Designing a nanobody against a bacterial NIPSNAP family protein

The target is a NIPSNAP family protein, or possibly one domain of it: MFLELRQYTTNPGQRDNWVQFMEETIIPFQVSKGMVIVGSFRGERERPDATQDENQYVWIRRFESESERERLYKAVYQSDEWVNNIAPRIPAMLDRDKIVVTRIEPTAASVIH

The starting binder is a nanobody: QVQLQESGGGLVQAGGSLRLSCAASGTLNSLEMMGWYRQAPGKQREWVAGITSAGNTFYADFVKGRFTISRDNAKNTVFLQMNSLKPEDTAVYYCNRQSARIDDTDDPWGKGTQVTVSS

In silico complex, binder last:
């Protein structure tokens, strides 16, 4: 069992659109294929000098094994719905050059697992 | 491994047209979208247009019907027809593939092709 910590930077002005797209389209679709989403977050909005936070989105997926991850990746990313309708909408909202993915495991104190 | 080369840029007067080409020197995956991007001096690179392997096309809002992306699978080439060019379209234009997996971040950028629109 491991988690994928996914850190995204949205295009300027696009974070609210991205969060809406994640919540209404991407997450429901991926969950419908069997993916487990354990967290979905945006950067803190209250800091005037935190321009990085204005475009920040973070989400966390859980996998039981590498073989499960590979199976679920195929089921999502090779689907007609993903390839033809979901993925093409992403470049307008998300900066692909700034995607960071880190594989992590929970520690004993973690409530996210 | 896919290598991409942009061409077709140049100097054009406002209101004019250019056609950019993106030649691929490898097999493109049928699950991949091809896209055009641009970067003006002092600005972040921005997405312009994309085309799926099935030929579905997508455009940034600022294009407003002026640009057309197309694909010739037999020649392994993607095109961007740019009409009604404006000075704000001046930039280096890049093509790149976009995997259907949004976590595929390791594709290198090519040198691009310069488009300069004079008033």

The site combines helical target residues, including Y73, Y77, W82, P88, I90 and P91, with R6 on a strand and a loop bearing R96 and D97. The binder meets it with all three CDR loops and part of its framework. Numbering is sequential along each chain, not by an antibody scheme.

All structures and effects here are computed, and real binding may differ. Each trial modifies the running best, and substitutions are carried forward only where stated.

Are L28F and Q98E together a predicted improvement or a regression? Neither; they perform on par. CDR1 position 28 has no steady target contact either way. In CDR3, E98 stays against target P91 and adds a salt bridge to target R96, but binder L31 loses target Q78, perhaps offsetting it.

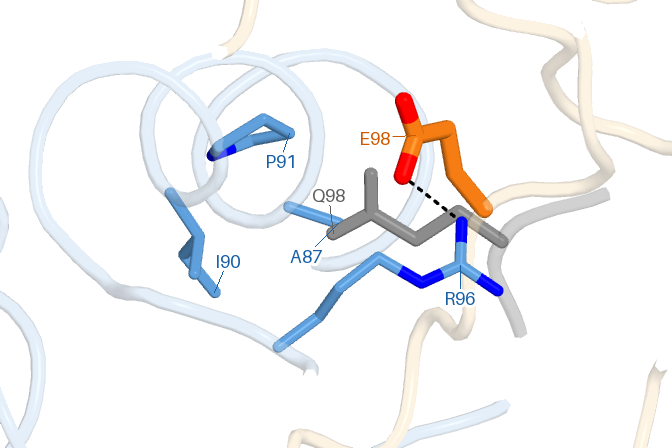
Q98E near target P91 and R96, with the old side chain gray, the new one orange and target residues blue. Each close-up shows one of several predicted models, with close polar atoms joined by dashes; only those that persist from model to model count as bonds in the text.

What would you expect L31D and D103P to do to binding? Probably weaken it greatly. In CDR1, aspartate only grazes target Q78, where leucine nestled. In CDR3, proline rests against target R6 and I99 but cannot keep the salt bridge to R6. Either loss could matter.

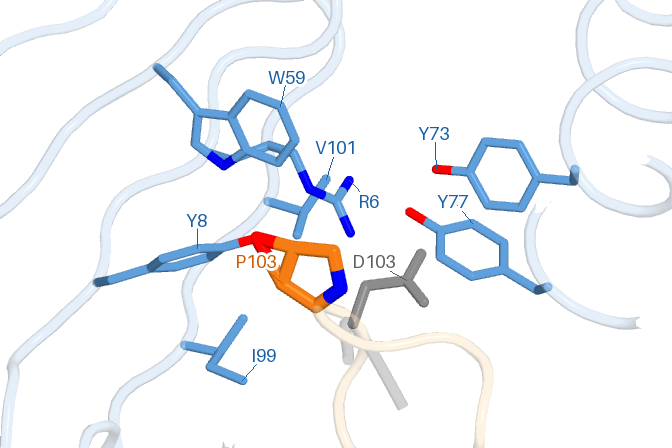
D103P with target R6, Y73 and I99.

Are F58L and R101L harmful or helpful? Harmful, the prediction says. In CDR2, L58 keeps target P88 and adds R89. In CDR3, L101 keeps target Y73 and Y77 while removing a positive charge near target R69. Those changes look benign, so the contacts leave the decline unexplained.

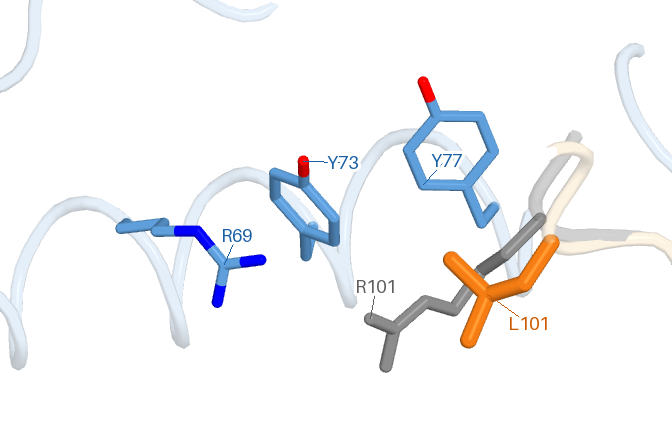
R101L with target R69, Y73 and Y77.

How would you characterise F58L paired with R97K? Unfavourable: predicted binding suffers. L58 again meets target P88 and R89, while CDR3 position 97 loses its faint contact with target R96. Suspicion falls on F58L, since an aromatic face suits a proline ring, but it is not isolated.

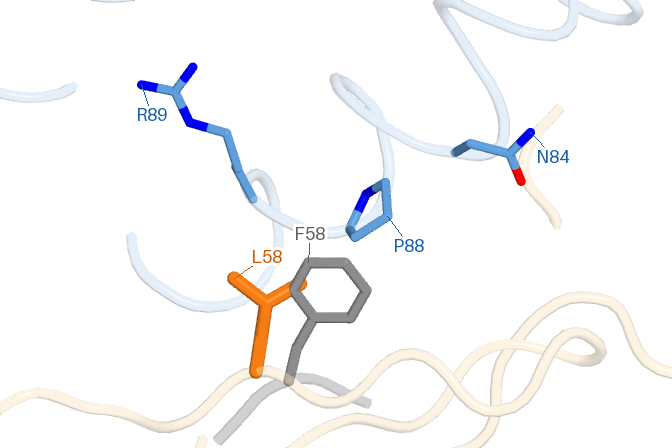
F58L with target N84, P88 and R89.

Do D103T and D107N, both in CDR3, improve on the running best? No, they are a predicted regression. Threonine exchanges the salt bridge to target R6 for contact with target V101, and binder I102 loses target Y8. Position 107 has no steady contact either way, so the missing charge pair is the likelier cause.

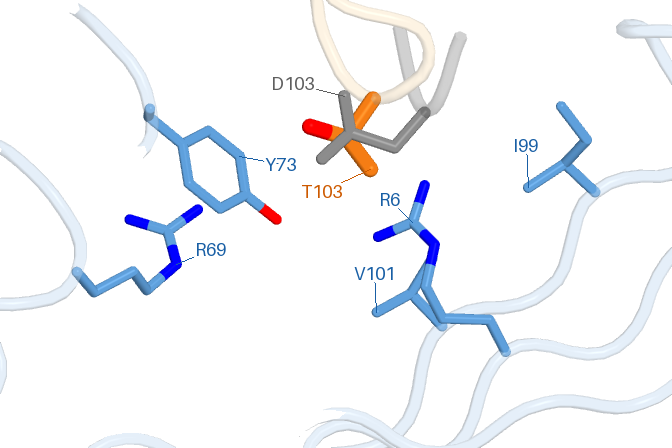
D103T with target R6, R69 and V101.

What should A100G and I102T, also in CDR3, do to binding? Probably weaken it. Glycine preserves the backbone hydrogen bond to target W82. Threonine gives up isoleucine's nonpolar contacts with target Y8 and I90 for hydrogen bonds to target R6 and Y8. That may be a poor exchange, though glycine could also loosen the loop.

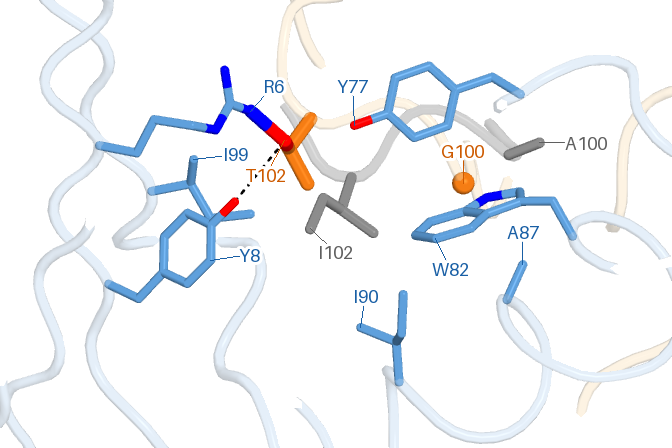
I102T and A100G with target R6, Y8, W82 and I90.

Do R101S and I102F harm or help? They help, by prediction, and both enter the running best. S101 keeps target Y73 and Y77, removes the like charge near R69 and hydrogen bonds to target R6 through the backbone. F102 lies against target I90 and I99, and framework Y37 gains a hydrogen bond to target R96. Less repulsion and a fuller hydrophobic fit may both contribute.

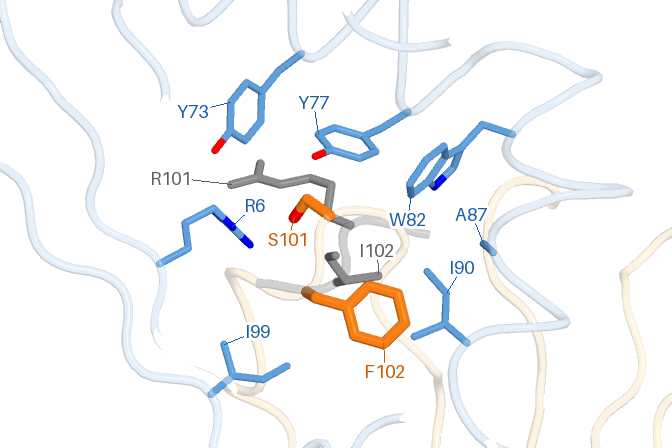
I102F and R101S with target R6, Y73, Y77, I90 and I99.

What is the effect of L31M alone? Unfavourable: modelled binding suffers. The side chain moves from target Q78 to V83, and binder M33 loses target P91. Branched leucine may seat CDR1 better than flexible methionine.

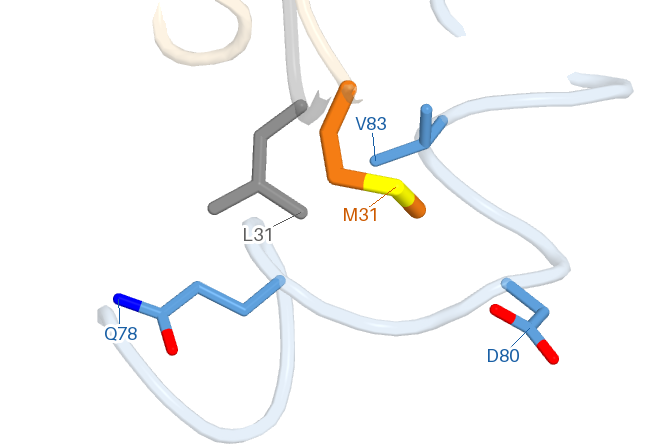
L31M with target Q78, D80 and V83.

Are T52G and A100M a step forward or back? Back, in the model. Glycine removes CDR2's light touch on target V83, N84 and P88. M100 keeps the backbone bond to target W82 and adds contact with W82 and V83, but binder Y37 loses its bond to target R96. Extra contact is no guarantee of a gain.

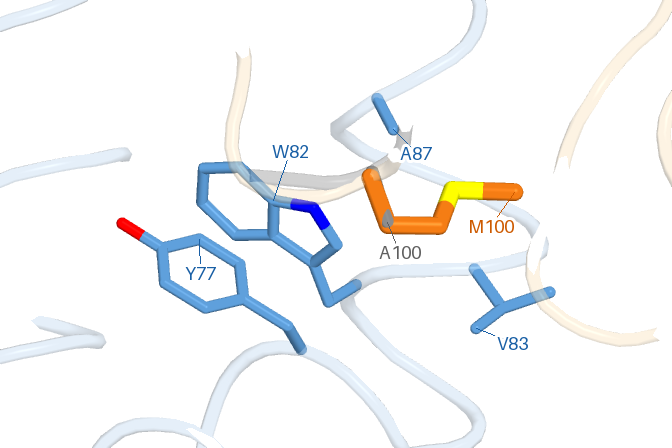
A100M with target Y77, W82, V83 and A87.

What do you expect of F58I with S101D? Probably much weaker binding. I58 keeps target P88 and adds R89, D101 retains serine's contacts, and binder L31 loses target Q78. The contacts hardly explain so large a fall, though burying a carboxylate against target Y73 and Y77 could be costly.

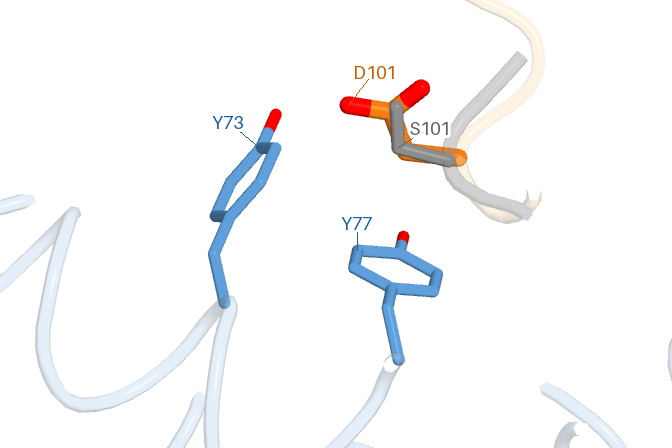
S101D with target Y73 and Y77.

Is N56Y harmful or helpful? Helpful, according to the prediction, and it joins the running best. Asparagine only brushed target N84, whereas tyrosine lies against it. Binder T52 gains a hydrogen bond to N84, and binder Q98 one to target R96. The broad ring plausibly steadies CDR2 on the helix.

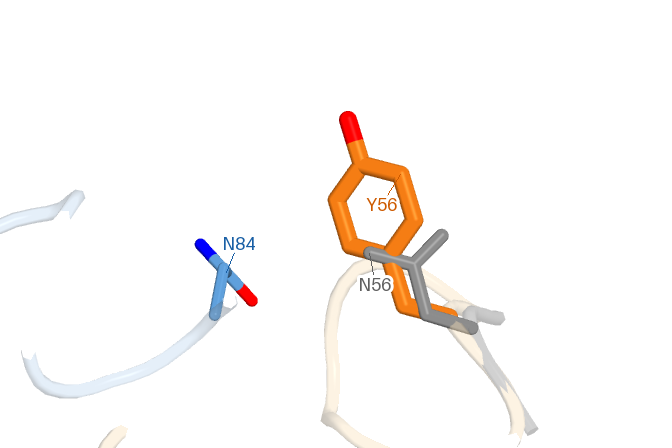
N56Y with target N84.

How do F58L and F102H affect binding? Very unfavourably in the prediction, which no longer places the binder with confidence. Before, F58 covered target P88 and R89, and F102 met target A87, I90 and I99. Polar histidine may suit that hydrophobic patch poorly, but F58L could share the blame.

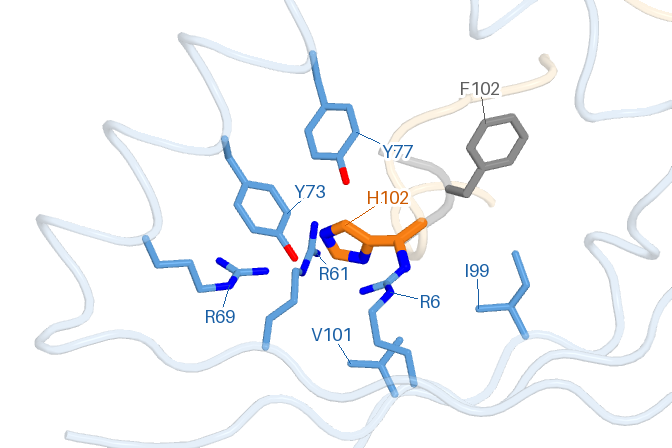
F102H with target R6, Y73, Y77 and I99.

Are the CDR3 substitutions D103M and T105Y an improvement or a regression? A predicted regression. Aspartate, although near target E4, formed salt bridges to target R6 and R69 and a hydrogen bond to Y73; methionine merely leans on Y73. Position 105 loses its slight contact with target R96. Again, the acid appears valuable.

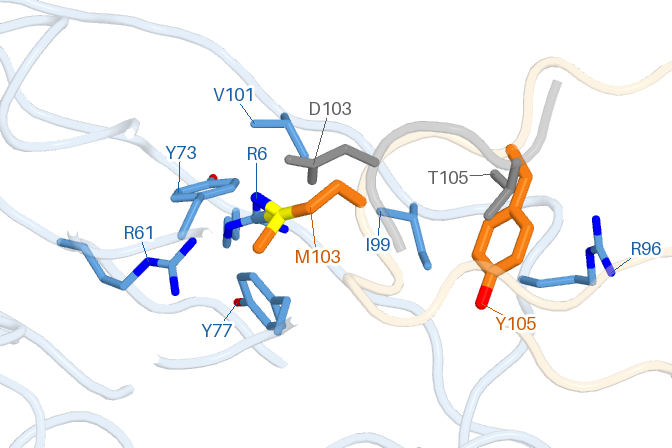
D103M and T105Y with target R6, Y73 and R96.

What might L31W and F102L do to binding? Probably weaken it. Tryptophan keeps contact with target Q78. L102 holds target I90 and I99, loses A87 and adds a backbone bond to target R6. Binder N96 and Q98 lose contacts with target R96. This trial alone cannot assign responsibility.

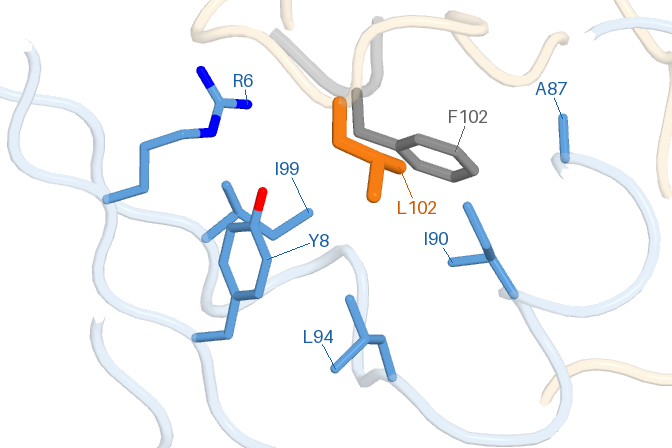
F102L with target R6, A87, I90 and I99.

Is F102L by itself harmful or helpful? Neither, the model suggests. Leucine makes the same contacts as in the previous trial, so an aromatic ring seems optional here. That points to L31W for the earlier decline, perhaps through excess bulk.

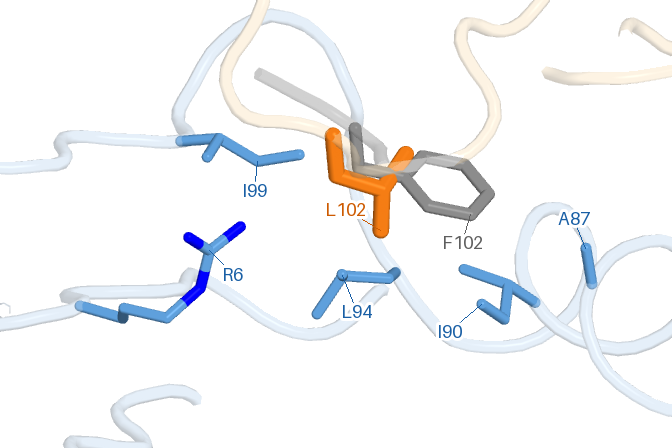
F102L with target A87, I90, L94 and I99.

How would you characterise R97I with S101Q? Neutral: predicted binding is about unchanged. I97 loses the backbone bond to target R96, and Q101 loses that to target R6 while keeping Y73 and Y77. Binder Y37 and N96 release target R96, but binder S99, F102 and D107 engage it, possibly compensating.

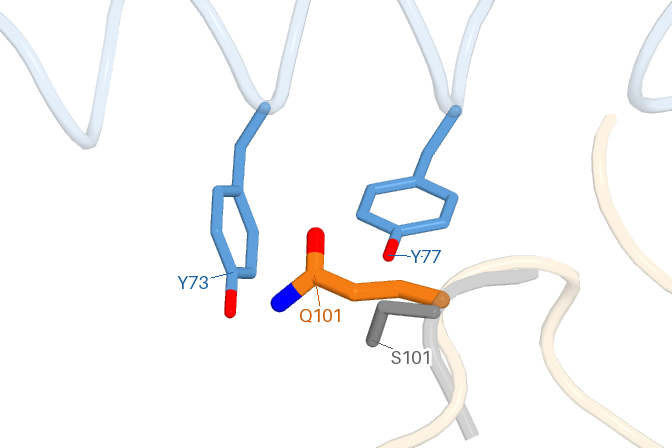
S101Q with target Y73 and Y77.

Is M33D an improvement or a regression? A large predicted regression. This CDR1 methionine covered target P88 and P91; aspartate only skims target V83, and binder L31, T52 and N96 lose contacts too. A short, charged side chain seems ill suited to the nonpolar proline rings.

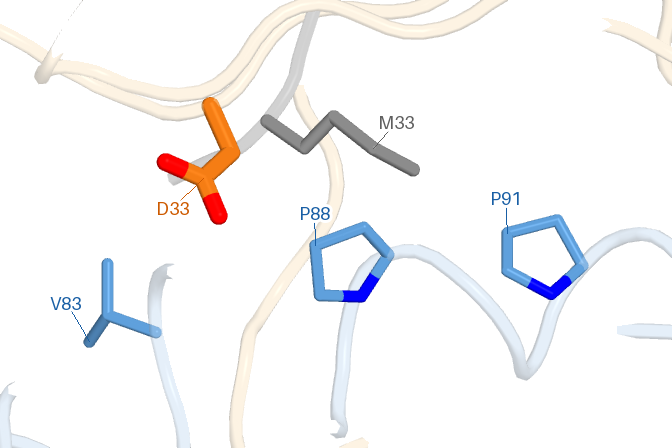
M33D with target V83, P88 and P91.

What would you expect from S30Y and D107Y? Probably stronger binding, and both are kept. In CDR1, Y30 grazes target Q78 as well as V83, which serine already brushed. Y107 comes lightly against target R96, and binder F102 gains target P91. Such modest changes do not clearly explain the gain or which substitution supplies it.

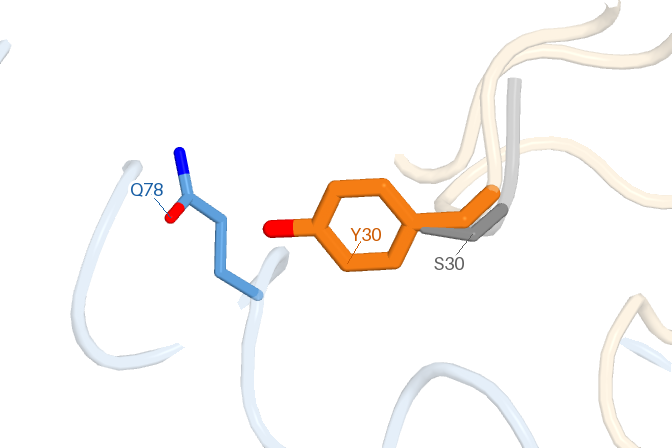
S30Y with target Q78.

The overall best carries S30Y, N56Y, R101S, I102F and D107Y, and is predicted to bind far better than the start, with a confidently modelled interface: QVQLQESGGGLVQAGGSLRLSCAASGTLNYLEMMGWYRQAPGKQREWVAGITSAGYTFYADFVKGRFTISRDNAKNTVFLQMNSLKPEDTAVYYCNRQSASFDDTDYPWGKGTQVTVSS

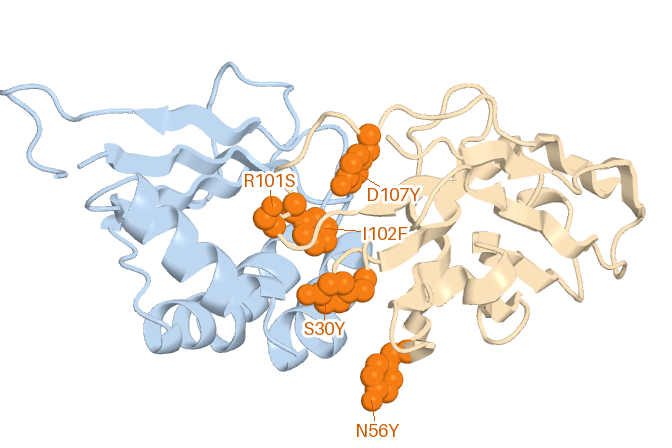
The whole final complex, target pale blue and binder pale orange, with side chains that differ from the start as orange spheres.

What does this target want? The predictions favour nonpolar cover for its helical face: binder M33, W47 and F58 around target P88 and P91, and phenylalanine or leucine at binder 102 against target I90 and I99. They favour leucine at binder 31 beside target Q78, and tyrosine at 56 against target N84. Tyrosines at binder 30 and 107 are supported only as a pair.

On the polar side, they favour an acid at binder 103 facing target R6 and R69, and a neutral polar residue at 101 beside target Y73 and Y77. The best model also pairs binder R45 with target D97, and binder Y37 and Q98 with target R96.

The clearest things to avoid are aspartate at binder 33 and methionine or tryptophan at 31. Replacing binder F58, A100 or D103, putting aspartate at 31 or 101, or making 102 polar also accompanies weaker predicted binding, though always alongside another substitution.